Designing a small binder against a CheW-like domain

How can a small protein hold on to a surface that mixes exposed backbone, greasy side chains and charges? Backbone groups need hydrogen-bond partners, nonpolar groups need a close fit, and burying a charge means stripping away its water. The target here, a CheW-like domain-containing protein from Rhodospirillales, poses all of these problems at one site.

Target sequence: MNQTHDLAAVEPTLELVTMSLGEHAFGVAVKHVHDILGPQQVAAVPLTSEAVLGSINLRGRIVTVLDLAVVLGLKRVTEADRALNVVIADDKELYALMVDNVGEVMTLPCSTLEPLPPTFPAGWRAISNGIFKLPDHLLLTLEPDRILAVIKAQSGKQA

Starting binder sequence: MRRKRYRVTLYVPNPGRLKTLREALRLAFRGRREFRLIIEGPDAERIASRIAAAIMRYLKERGLASEVSIRIEEEEID

All structures and effects described here come from computation, not from experiment.

The 78-residue binder lays its second helix across the target, while its third strand and the preceding loop pair with the target's backbone at His34, Ile36 and Gly38. Each variant is made from the best design so far and compared with it.

We begin with Ser69Val, in the third strand, where the serine only grazes target Ile36, Leu37 and Arg59. The variant is predicted to bind far worse and is dropped. No reliable bound structure emerges, so the reason stays open, although valine generally suits strands.

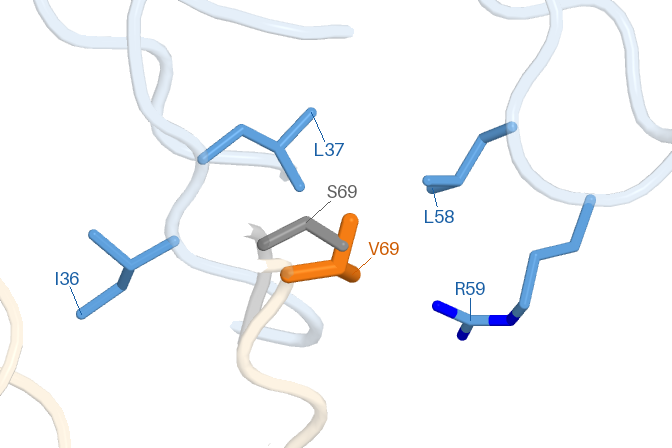
Ser69Val near target Ile36, Leu37 and Arg59, with the old side chain gray, the new one orange and target residues blue. Dashes in these pictures mark polar contacts in a single prediction; the description keeps to bonds found in a majority of the models.

Ser49His changes a second-helix residue that rests against target Val30. The modelled interaction gets much stronger, and this becomes the best design so far. Histidine packs against target Val17, Val30 and Val33 and hydrogen-bonds to the backbone of Val30 and Val33. Its ring probably suits this spot by offering both a flat face for the valines and nitrogens for the backbone.

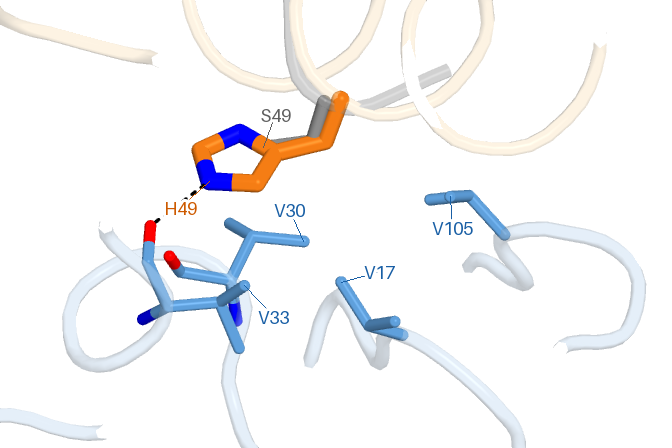
Ser49His with target Val17, Val30, Val33 and Val105.

Next comes Arg50Glu/Lys60His/Arg71Ser. In the helix, Arg50 touches target Val105, and Lys60 lies against target Leu84 and Asn101 while bonding to the Arg82 backbone. In the strand, Arg71 contacts target Asp35 and the like-charged Arg59. The variant is superior by the score, and all three mutations are carried forward. Glu50 keeps its predecessor's contact, His60 packs as before but bonds to the target's Asp100 backbone, and Ser71 makes little contact. Relief of repulsion from Arg59 may contribute, but no mutation can be credited alone.

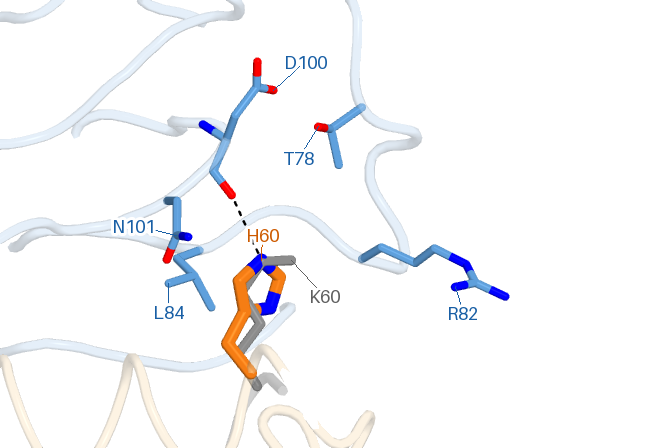
Lys60His with target Arg82, Leu84, Asp100 and Asn101.

In Ile38Val/Gly41Ser/Ala53Phe, the first two positions have no lasting target contact, while helical Ala53 brushes target Ile36, Val102 and Gly103. Predicted binding is about the same, and the variant is not kept. Phe53 reaches target Val17, Val33, Ile36 and Val102, while binder Met56 loses target Gly38. There seems to be room for a nonpolar ring, without any net gain in this combination.

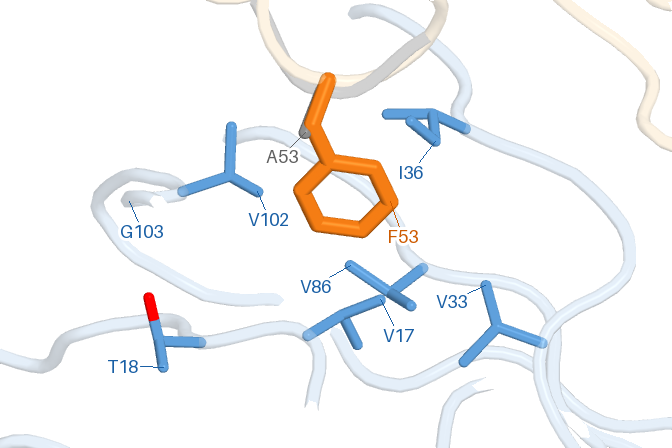
Ala53Phe with target Val17, Val33, Ile36 and Val102.

Arg57Phe replaces a helix residue that lies along target Val102 and Gly103 and hydrogen-bonds to the Gly103 backbone. This mutation is predicted to diminish binding, so arginine stays. The ring packs against target Asn101 and Val102 but has no donor for that bond, a likely cause of the loss.

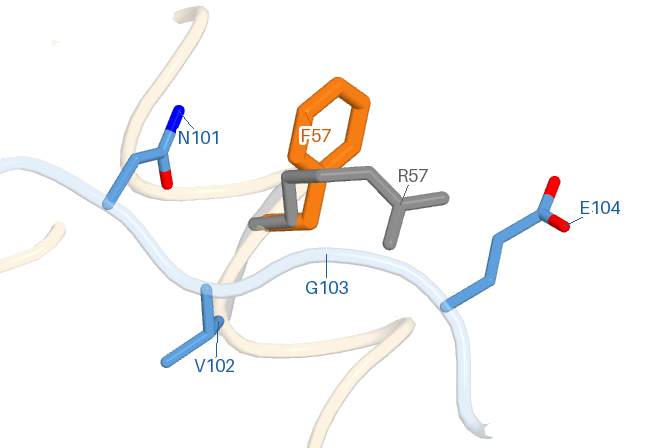
Arg57Phe with target Asn101, Val102, Gly103 and Glu104.

His60Arg revisits the residue that touches target Leu84 and Asn101 and bonds to the Asp100 backbone. The change is predicted to be harmless but no improvement, and histidine remains. Arginine makes the same contacts, suggesting that either side chain can supply the packing and the donor.

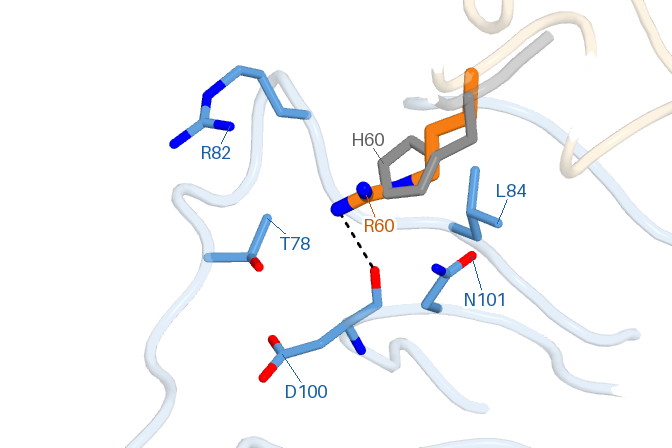
His60Arg with target Leu84, Asp100 and Asn101.

Ala24Leu/Asp43Glu/Leu64Val alters a first-helix residue and two loop residues, none in regular contact with the target. The modelled interaction hardly changes, and the variant is set aside. Glu43 approaches target Glu15, and binder Arg46 loses its salt bridge to that glutamate, which hints that the bridge is dispensable.

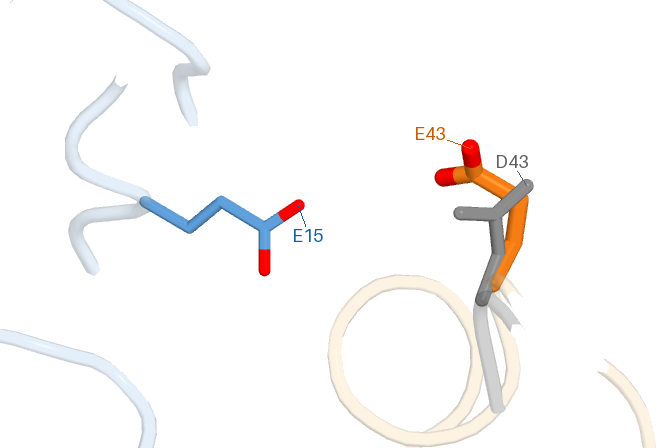
Asp43Glu with target Glu15.

Consider Tyr11Trp/Arg46Asp/Ile72Thr. Tyr11, in the first strand, leans on target Arg59; helical Arg46 pairs with target Glu15; and Ile72, in the third strand, bonds backbone to backbone with target His34. The combination is predicted to be very harmful and is discarded. Trp11 and Thr72 keep the old contacts, while Asp46 puts a negative charge beside Glu15. Repulsion is one possible cause, but the three effects cannot be separated.

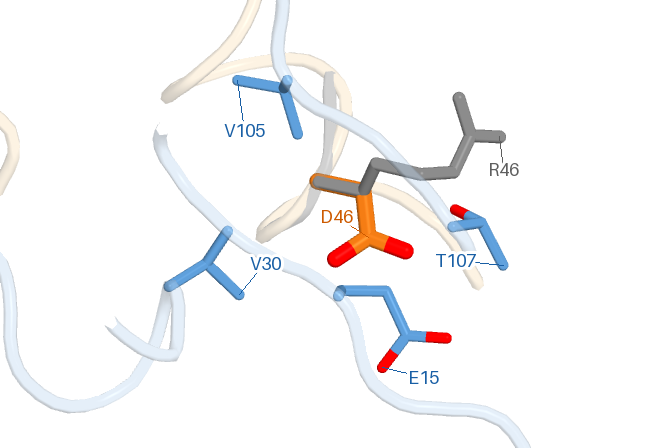
Arg46Asp with target Glu15, Val30, Val105 and Thr107.

Tyr11Arg, on its own, removes the ring that rests on target Arg59. The variant is about level by the score and is not adopted. It brings two positive charges together, and binder Val68 loses its backbone bond to target Gly38. The tyrosine contact apparently matters little.

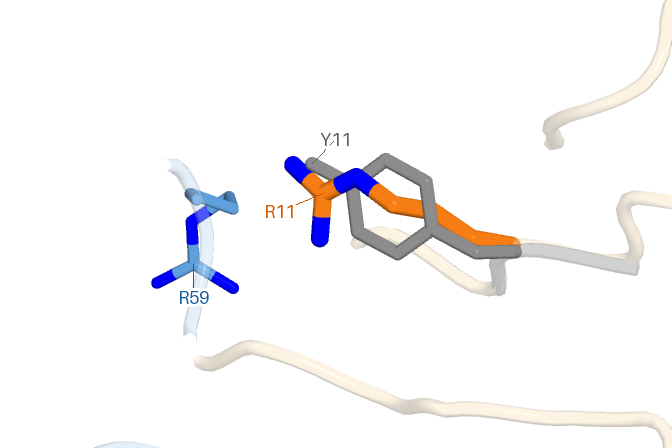
Tyr11Arg with target Arg59.

Arg46Glu/Glu50Asp/Ser69Pro changes the partners of target Glu15 and Val105, plus the serine that skims target Ile36, Leu37 and Gln40. Predicted binding is essentially unchanged, so none is retained. Glu46 faces a like charge, Asp50 gains a bond to the target's Val105 backbone, and Pro69 makes only light contact. Gains may offset losses, but an acid at 46 is evidently tolerable in this setting, so charge alone is a doubtful explanation for the Arg46Asp variant.

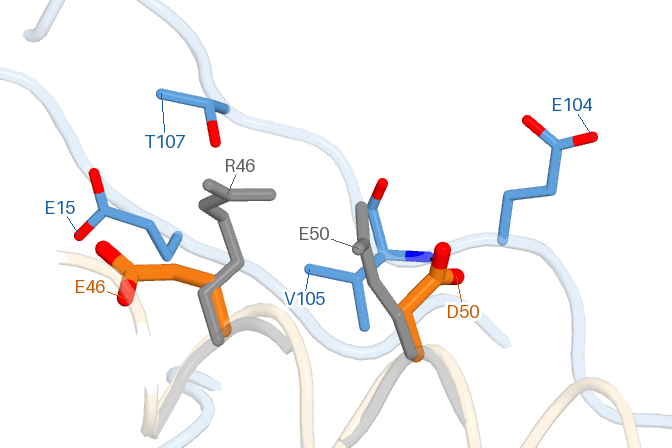
Arg46Glu/Glu50Asp with target Glu15, Glu104, Val105 and Thr107.

Ala53Lys returns to the small residue near target Ile36, Val102 and Gly103. The modelled interaction gets much weaker, and alanine is kept. The complex cannot be placed with confidence. Since phenylalanine was accommodated, burying a charge among nonpolar groups is a likelier problem than size.

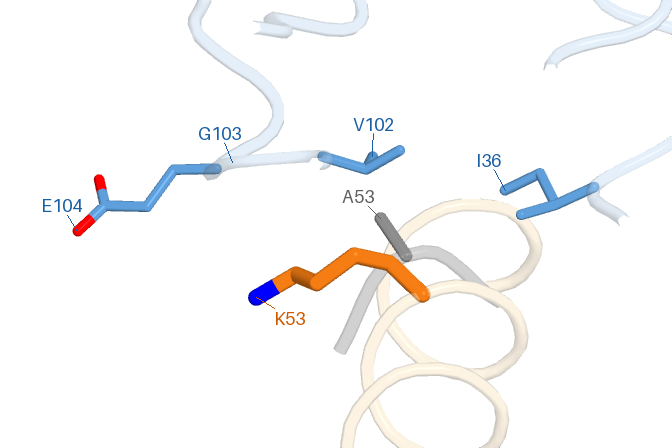
Ala53Lys with target Ile36, Val102, Gly103 and Glu104.

Tyr11Phe/Met56Leu/Val68Ile changes the neighbor of target Arg59, the loop residue bonded to target Gly38, and a helical methionine that spans target Ile36, Leu37, Gly38, Leu84 and Val102. The variant is inferior by the score and is dropped. Phe11 keeps its contact and Ile68 adds a backbone bond to target Gln40, but Leu56 misses Gly38 and Val102, and binder His60 loses its hydrogen bond. Methionine's flexible reach may fit better, though its role is not isolated.

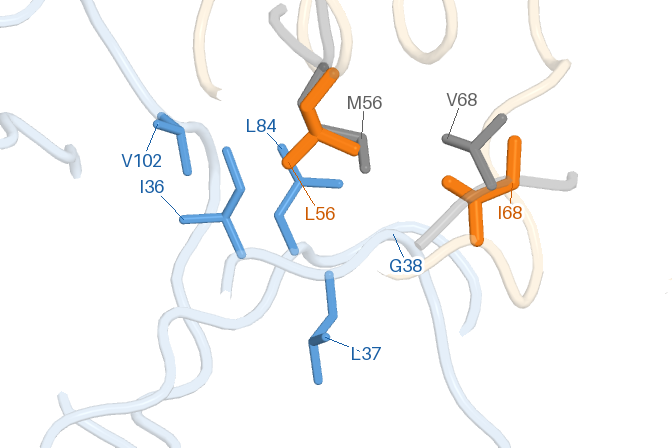
Met56Leu/Val68Ile with target Ile36, Leu37, Gly38, Leu84 and Val102.

Glu45Tyr replaces a helix residue that lies against target Val30 and Lys31, near the like-charged Glu15. It is predicted to bind far worse, and glutamate stays. Yet tyrosine keeps the packing and adds bonds to the backbone of Val30 and Lys31. Binder Met56 slips off target Gly38, but that also happens in neutral variants, so the contacts do not explain the loss.

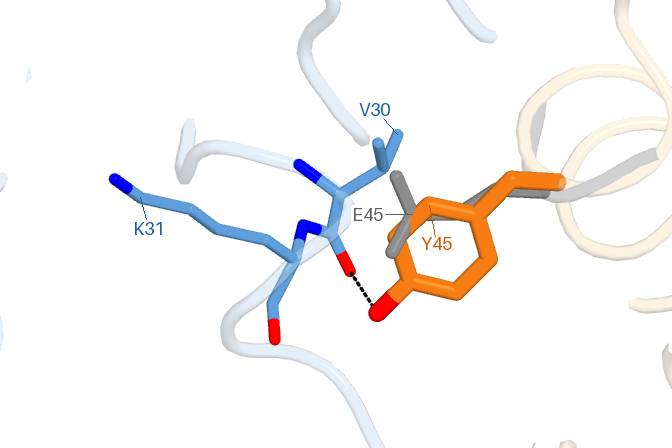
Glu45Tyr with target Val30 and Lys31.

With Ala52Tyr, a large ring replaces a helical methyl group that just reaches target Ile36. Predicted binding falls sharply, and the mutation is rejected. There is no trustworthy bound model to inspect, but the ring plausibly lacks room beside the target's strand.

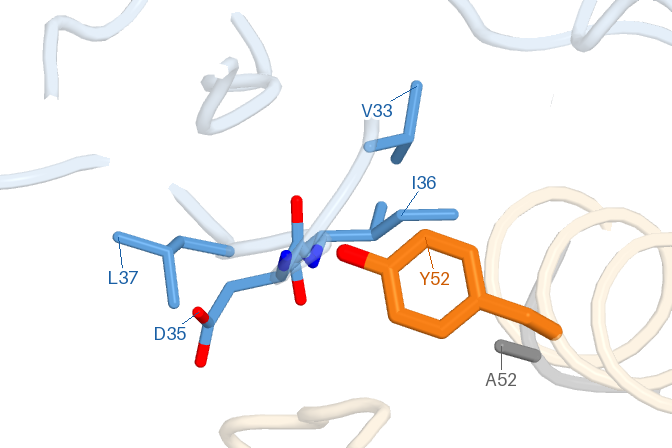
Ala52Tyr, overlaid on the earlier design's pose, with target Val33, Asp35, Ile36 and Leu37.

Ala65Leu enlarges a loop residue in faint contact with target Gly38, Pro39 and Leu84. The modelled interaction gets weaker, so alanine remains. Leucine packs against Gly38 and Leu84, but binder Met56 loses both, and binder Ser66 loses Pro39. The new side chain seems to displace existing packing.

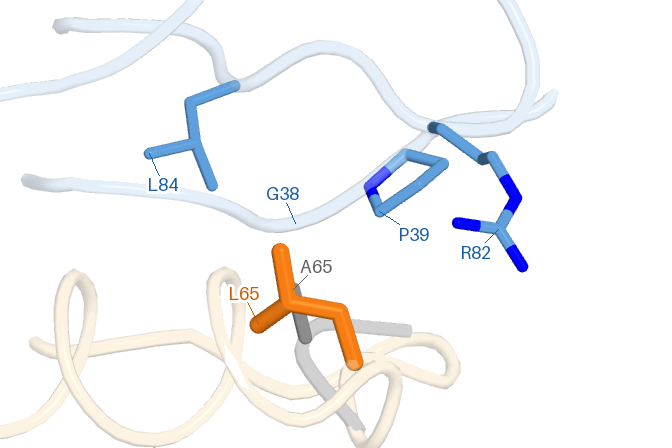
Ala65Leu with target Gly38, Pro39, Arg82 and Leu84.

Ser71Asn lengthens a strand residue at the fringe of target His34, Asp35 and Arg59. The score shows no real difference, and serine is retained. Asparagine bonds to Asp35 and the His34 backbone and packs against Asp35 and Arg59. Such bonds may merely replace those made with water.

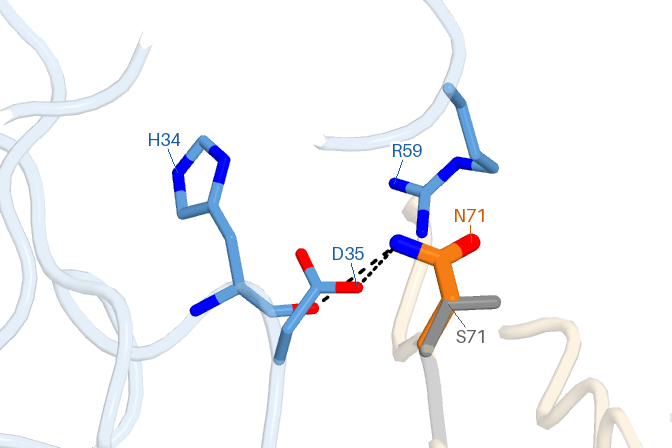
Ser71Asn with target His34, Asp35 and Arg59.

Arg57Trp again replaces the donor to the target's Gly103 backbone. It is predicted to be harmful and is not kept. Tryptophan only brushes target Asn101 and Val102 and, like phenylalanine, fails to make the bond. Both results suggest that arginine's long, polar side chain matters here.

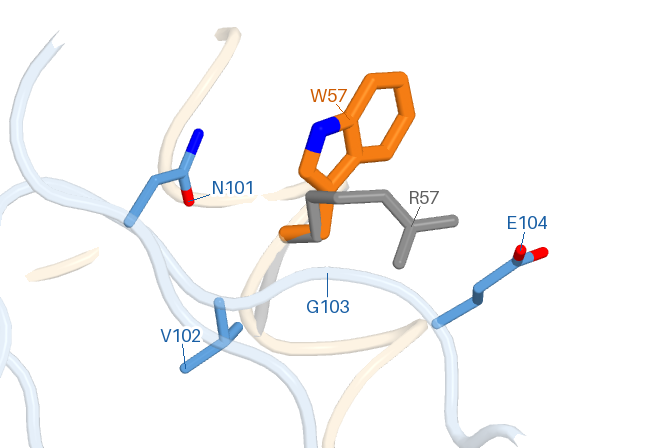
Arg57Trp with target Asn101, Val102, Gly103 and Glu104.

Ile72Leu swaps isomers at the residue whose backbone pairs with target His34. The variant is predicted to bind worse, so isoleucine stays. The bond survives, and leucine even adds packing against His34. Perhaps isoleucine's beta branch supports the strand better, although the threonine variant shows that branching is no guarantee.

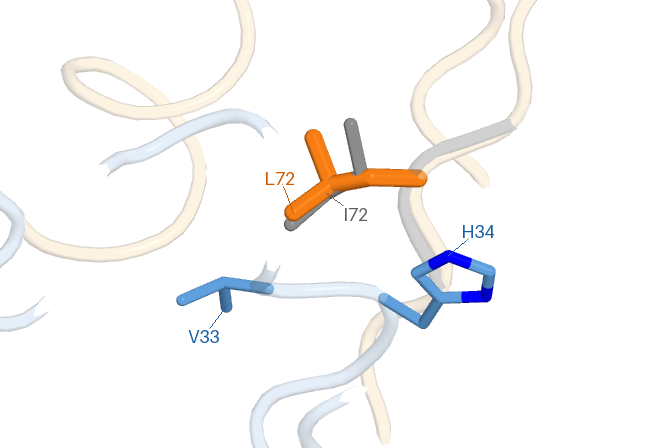
Ile72Leu with target Val33 and His34.

Tyr11Met/Glu45Gly/Arg46Tyr changes the residues that touch target Arg59, Val30 and Lys31, and Glu15, respectively. Together they are predicted to diminish binding and are discarded. Tyr46 packs against target Glu15 and Val105 and bonds to the Val105 backbone, but Met11 makes little contact, Gly45 makes no steady contact, and binder Val68 loses its backbone bond. Glycine might also loosen the helix, but the cause cannot be assigned.

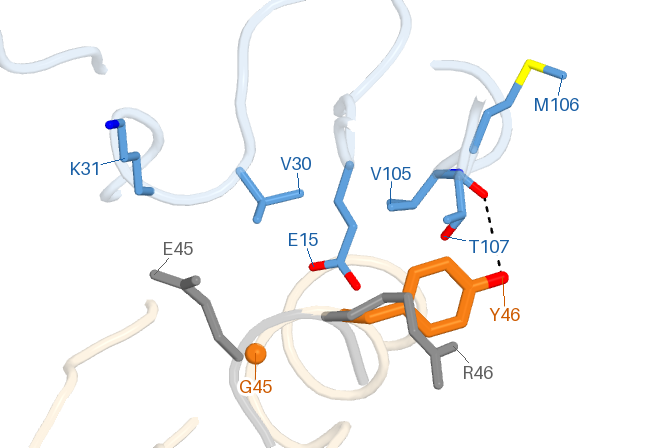
Glu45Gly/Arg46Tyr with target Glu15, Val30, Lys31 and Val105.

The best design overall carries Ser49His/Arg50Glu/Lys60His/Arg71Ser. It is predicted to bind far better than the start, with a confidently modelled interface.

Final binder sequence: MRRKRYRVTLYVPNPGRLKTLREALRLAFRGRREFRLIIEGPDAERIAHEIAAAIMRYLHERGLASEVSISIEEEEID

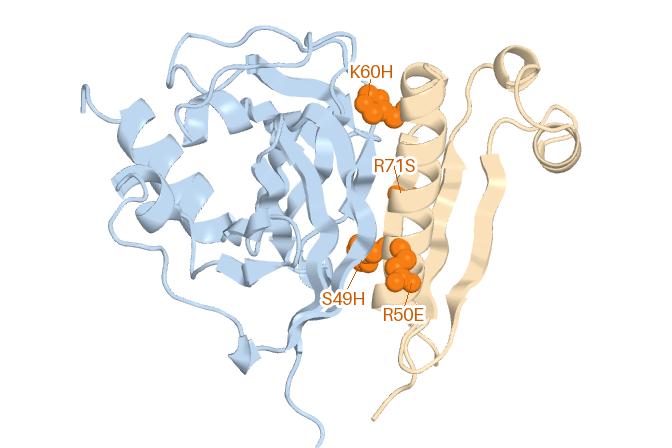
The final complex, with the target pale blue, the binder pale orange and side chains that differ from the start as orange spheres.

What does this target want? The predictions favor a helix whose side chains combine packing with hydrogen bonds to the target's backbone. Binder His49, among target Val17, Val30 and Val33, is the clearest case, followed by Arg57 at target Gly103 and histidine or arginine at 60 near target Asp100. They also favor keeping Glu45, a flexible nonpolar Met56 over target Ile36 and Leu84, and the backbone pairing along target His34 to Gly38, with isoleucine at binder position 72.

Binder positions 11, 46 and 71 appear more forgiving. The predictions argue against bulk at 52 and 65, lysine at 53, aromatic rings at 57, tyrosine at 45 and valine at 69. They favor added contacts only where these fit without disturbing the packing already in place.